The target is a DUF995 domain-containing protein.

Target sequence: MFRFAMMAVLMPAMAGAVDWQWADGPAISAALRDQSLIYDNATQSFFASGRTVYDAGEASWGYWAVRGDQYCSQWPPSDGWDCYDVMVKPGKIRFIGVDGSMTDGMVIE

Starting antibody Fv, with heavy and light chains each numbered sequentially: VH: QVQLVQSGAEVKKPGASVKVSCKAFGYTFTDYAIHWVRQAPGQGLEWVGWINADSGATRYAQKFQGRVTMTRDTSISTAYMELSRLRSDDTAVYYCARIPDDPDPSALLYWGQGTMVTVSS VL: DIQMTQSPSSVSASVGDRVTIACQASQSVSDKLNWYQQRPGKAPQLLIYKVSSLQSGVPSRFSGSGSGTDFTLTINSLQPEDFATYYCQQSYDYPVTFGGGTKLEIK

Every structure and effect reported here is a computed prediction, not a measurement.

## Variant 1: heavy P105I

Heavy P105I, in CDR-H3, has a positive predicted effect and is carried forward. Proline and isoleucine both only graze target Asp99. Elsewhere, light Tyr92 gains packing against target Trp81, while heavy Ser55 loses it against target Trp20. Removing proline may let the loop settle differently, but the contacts offer no clear explanation.

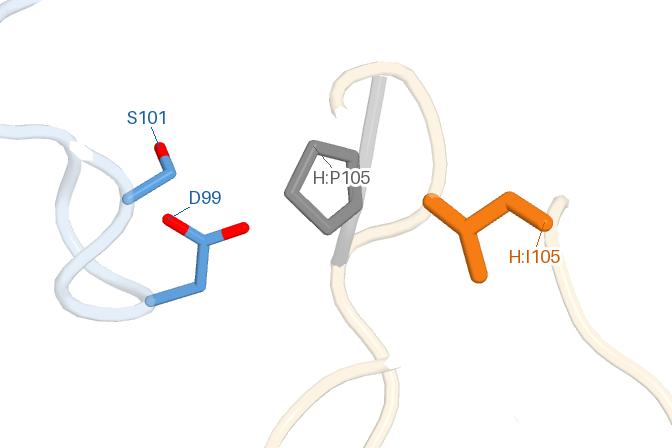
Heavy P105I near target Asp99 and Ser101, with the old side chain gray, the new one orange and target residues blue. These views use one predicted model apiece and draw its polar contacts as dashes; a bond that most other predictions lack is treated as absent in the text.

## Variant 2: heavy A57F

For heavy A57F, in CDR-H2, the predicted effect is negative against the best design so far. Alanine rests against target Trp22 and Met87, whereas phenylalanine finds no stable contact, and heavy Arg59 loses its packing against that tryptophan. The ring is probably too large here.

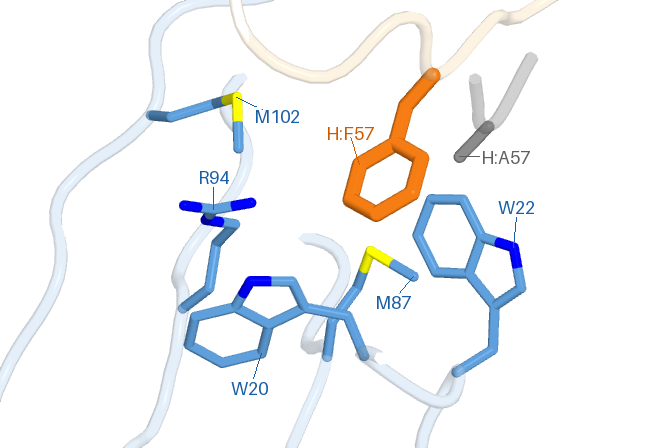
Heavy A57F with target Trp20, Trp22 and Met87.

## Variant 3: light S91M

The predicted effect of light S91M, in CDR-L3, is positive, so it joins heavy P105I. Serine only brushes target Val98, while methionine lies against target Asp99. Its longer reach plausibly outweighs the loss of packing between light Tyr92 and target Trp81.

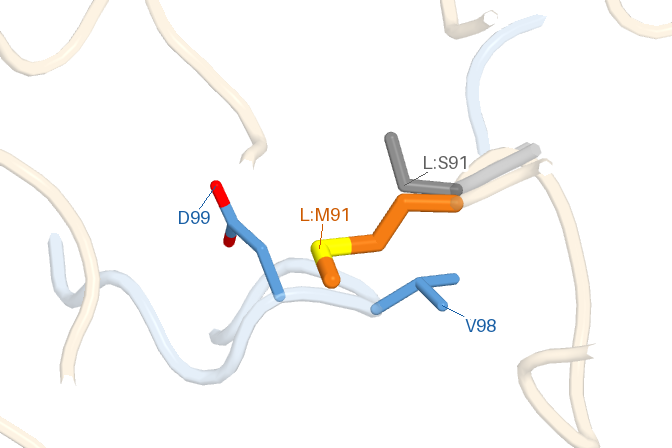
Light S91M beside target Val98 and Asp99.

## Variant 4: heavy A33H

Heavy A33H, in CDR-H1, has a strongly negative predicted effect. Alanine sits against target Gly100, and with histidine the antibody cannot be placed reliably. Glycine allows a close approach to the backbone, which probably leaves no room for a ring.

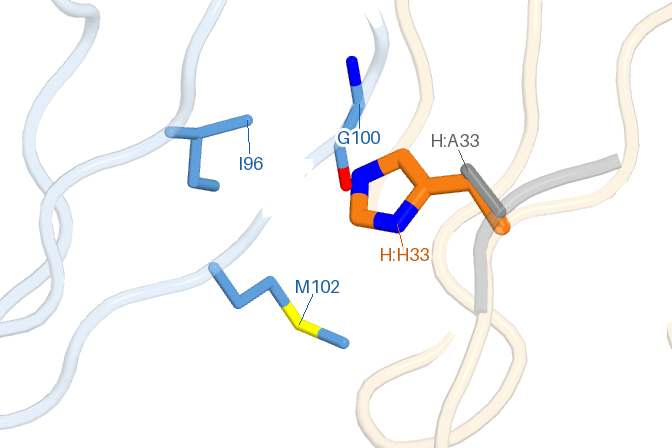
Heavy A33H with target Ile96, Gly100 and Met102.

## Variant 5: heavy S106M

In CDR-H3, heavy S106M is strongly negative in the prediction. Serine nestles against target Asp99 and hydrogen-bonds to it, but the methionine variant has no dependable modelled arrangement. The missing hydroxyl and the added bulk could both contribute.

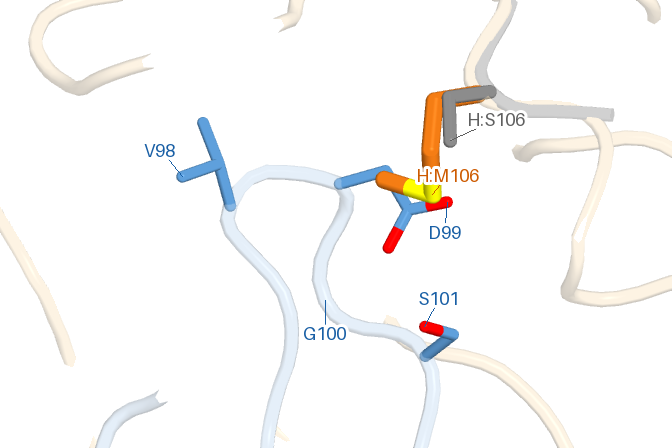
Heavy S106M laid onto the earlier design's pose, with target Val98, Asp99, Gly100 and Ser101.

## Variant 6: heavy A33Q

With heavy A33Q, the predicted effect is strongly negative. Replacing the alanine against target Gly100 again leaves the antibody's placement uncertain. Since flexible glutamine shares histidine's fate, size is the likely obstacle, although both are also more polar than alanine.

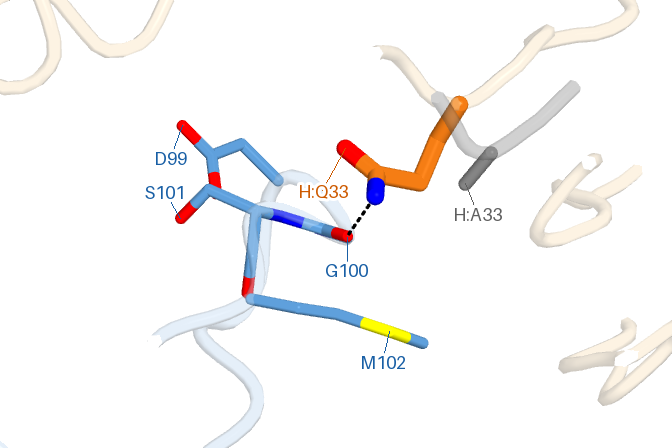
Heavy A33Q near target Asp99, Gly100, Ser101 and Met102.

## Variant 7: light Y94N

Light Y94N, in CDR-L3, produces a large negative predicted effect. Tyrosine hydrogen-bonds to target Asp85 and the backbone of target Gly97, and leans on target Val98. Asparagine, apparently too short to span this patch, just skims the valine. Heavy Ala57 also loses contact with target Met87.

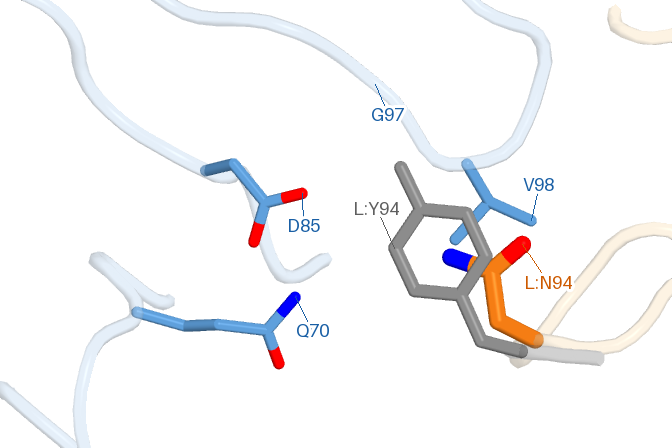
Light Y94N with target Asp85, Gly97 and Val98.

## Variant 8: heavy S106A

The prediction for heavy S106A is negative. Alanine preserves the packing against target Asp99 but cannot form serine's hydrogen bond, which suggests that the hydroxyl itself matters. Methionine's greater penalty probably reflects crowding on top of that loss.

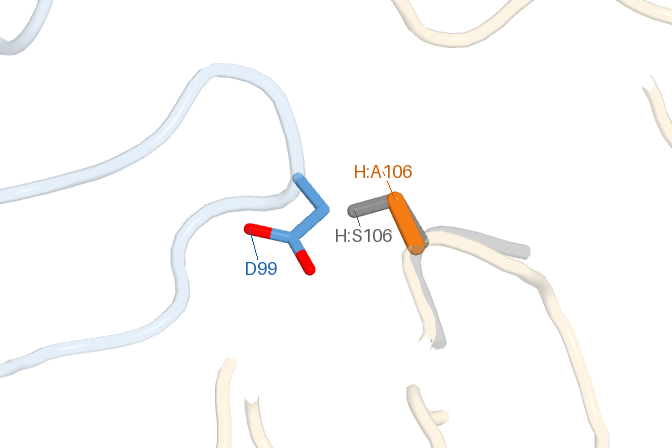
Heavy S106A beside target Asp99.

## Variant 9: heavy I99T

Heavy I99T, in CDR-H3, has a negative predicted effect. Isoleucine touches target Asp99 and Ser101, while threonine reaches only the aspartate. Light Tyr92 regains its packing against target Trp81, but this seems not to compensate for the smaller, more polar side chain.

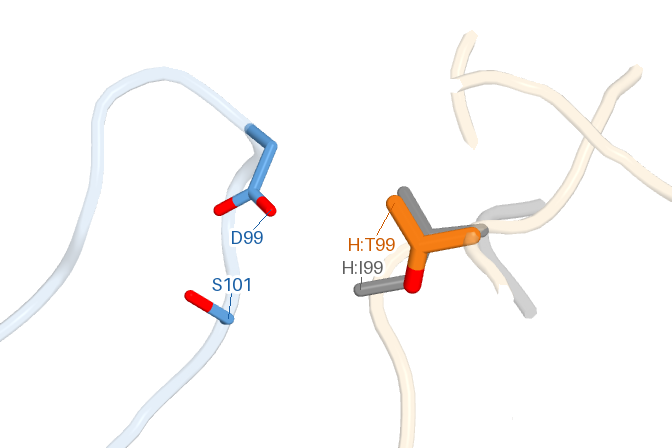
Heavy I99T with target Asp99 and Ser101.

## Variant 10: heavy D54L

The CDR-H2 substitution heavy D54L is predicted to have a negative effect. Aspartate forms a salt bridge with target Arg94, which leucine hardly contacts. Heavy Asn52 gains a hydrogen bond to the backbone of target Gly100, but heavy Ala57 and Ile99 lose their packing against target Met87 and Ser101, respectively. The broken charge pair is the simplest explanation.

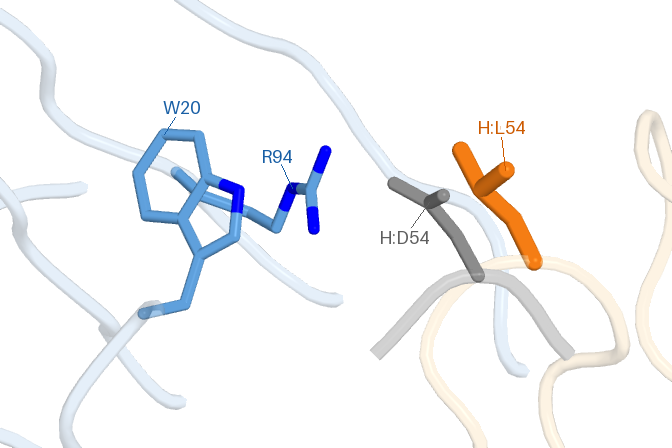
Heavy D54L near target Trp20 and Arg94.

## Variant 11: heavy D54N

A strongly negative predicted effect follows from heavy D54N. Asparagine gives up the salt bridge to target Arg94 and rests against target Met102, while light Tyr92 picks up packing against target Trp81. Because asparagine is nearly aspartate's shape, charge appears to be what counts. The contacts do not explain why it fares worse than leucine.

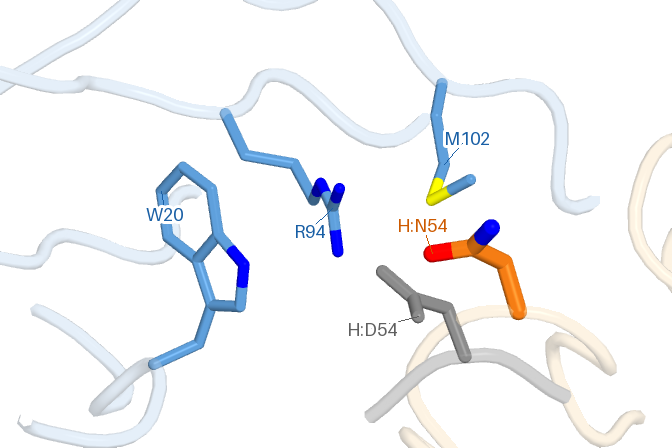
Heavy D54N with target Trp20, Arg94 and Met102.

## Variant 12: heavy N52L

Heavy N52L, in CDR-H2, has a strongly positive predicted effect and joins heavy P105I and light S91M in the best design so far. Asparagine touches only target Met102, whereas leucine also meets target Ile96 and Gly100. This patch is largely nonpolar, so it probably suits a branched hydrocarbon better than an amide, which is costly to bury without hydrogen-bond partners.

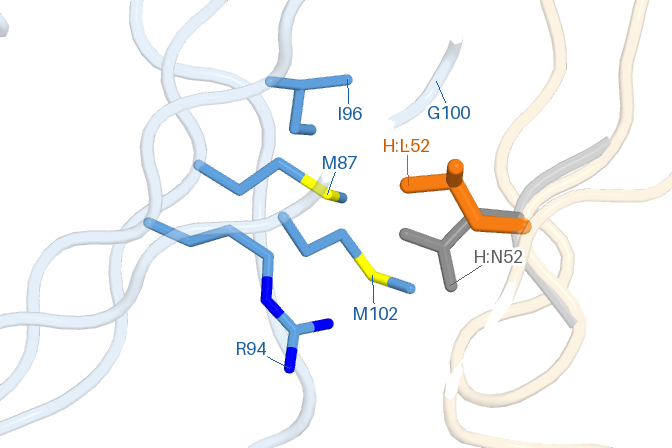
Heavy N52L with target Ile96, Gly100 and Met102.

## Variant 13: light Y94D

For light Y94D, the predicted effect is negative. The hydrogen bonds to target Asp85 and Gly97 disappear, and only a faint contact with target Val98 remains. Like asparagine, aspartate seems to lack the reach. Its milder penalty comes in a design carrying heavy Leu52, so the two substitutions are not directly comparable.

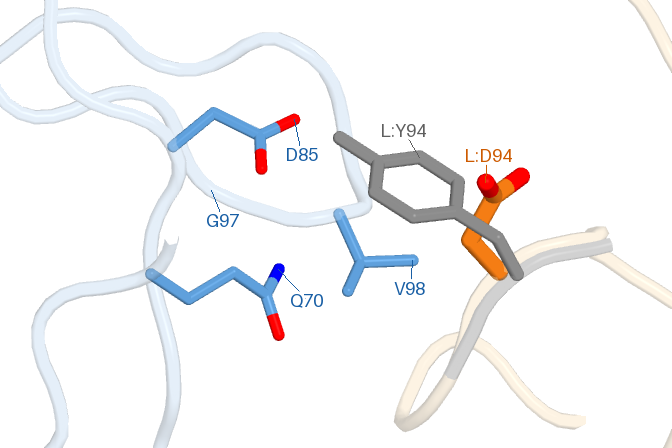
Light Y94D near target Asp85, Gly97 and Val98.

## Variant 14: light M91F

Light M91F is essentially neutral in the prediction, so methionine stays. Phenylalanine keeps the contact with target Asp99 and adds one with target Val98, to no evident benefit. Either large hydrophobic side chain appears to fill this space adequately.

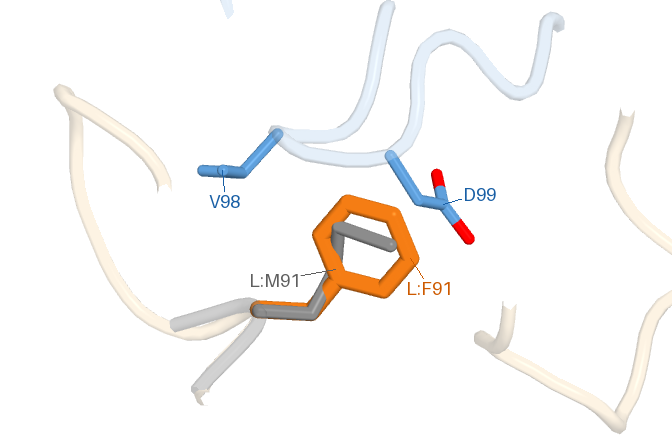
Light M91F beside target Val98 and Asp99.

## Variant 15: heavy W50H

The predicted effect of heavy W50H, in CDR-H2, is negative, and tryptophan is retained. Histidine keeps the hydrogen bond to the backbone of target Val98 and the contact with target Gly100, but loses target Ile96. Although light Met91 gains packing against target Val98, the broader tryptophan ring seems to matter more.

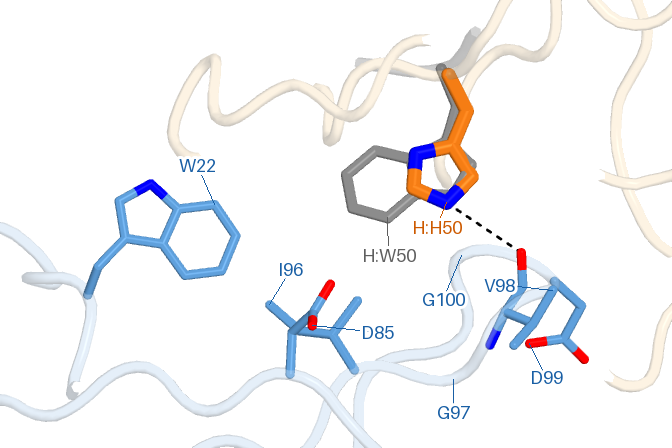
Heavy W50H with target Ile96, Val98 and Gly100.

## What the target wants

The best design overall combines heavy P105I, heavy N52L and light S91M. Their joint predicted effect relative to the start is strongly positive, and the interface is modelled with confidence.

Final sequence: VH: QVQLVQSGAEVKKPGASVKVSCKAFGYTFTDYAIHWVRQAPGQGLEWVGWILADSGATRYAQKFQGRVTMTRDTSISTAYMELSRLRSDDTAVYYCARIPDDPDISALLYWGQGTMVTVSS VL: DIQMTQSPSSVSASVGDRVTIACQASQSVSDKLNWYQQRPGKAPQLLIYKVSSLQSGVPSRFSGSGSGTDFTLTINSLQPEDFATYYCQQMYDYPVTFGGGTKLEIK

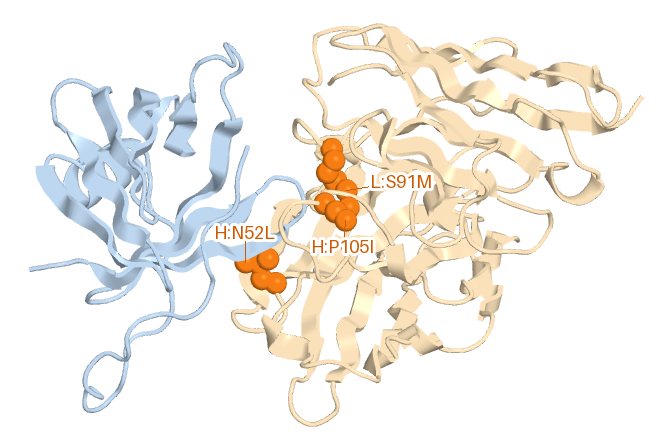
The whole final complex, with the target pale blue, the binder pale orange and side chains that differ from the start as orange spheres.

The predictions favor hydrophobic cover over the target stretch from Ile96 to Met102: leucine at heavy 52, tryptophan at heavy 50, isoleucine at heavy 99, and methionine or phenylalanine at light 91. They also prefer isoleucine to proline at heavy 105, for unclear reasons.

The favored polar partners are heavy Asp54 for target Arg94, heavy Ser106 for target Asp99, and light Tyr94 for target Asp85 and Gly97. Four other modelled pairings remain untested: heavy His35 with target Asp99, heavy Arg59 with target Asp85, light Lys32 with target Asp82, and light Tyr92 with target Trp81.

The predictions argue against putting bulky side chains in place of alanine at heavy 33 or 57, removing the charge at heavy 54 or the hydroxyl at heavy 106, and shrinking heavy 50, heavy 99 or light 94.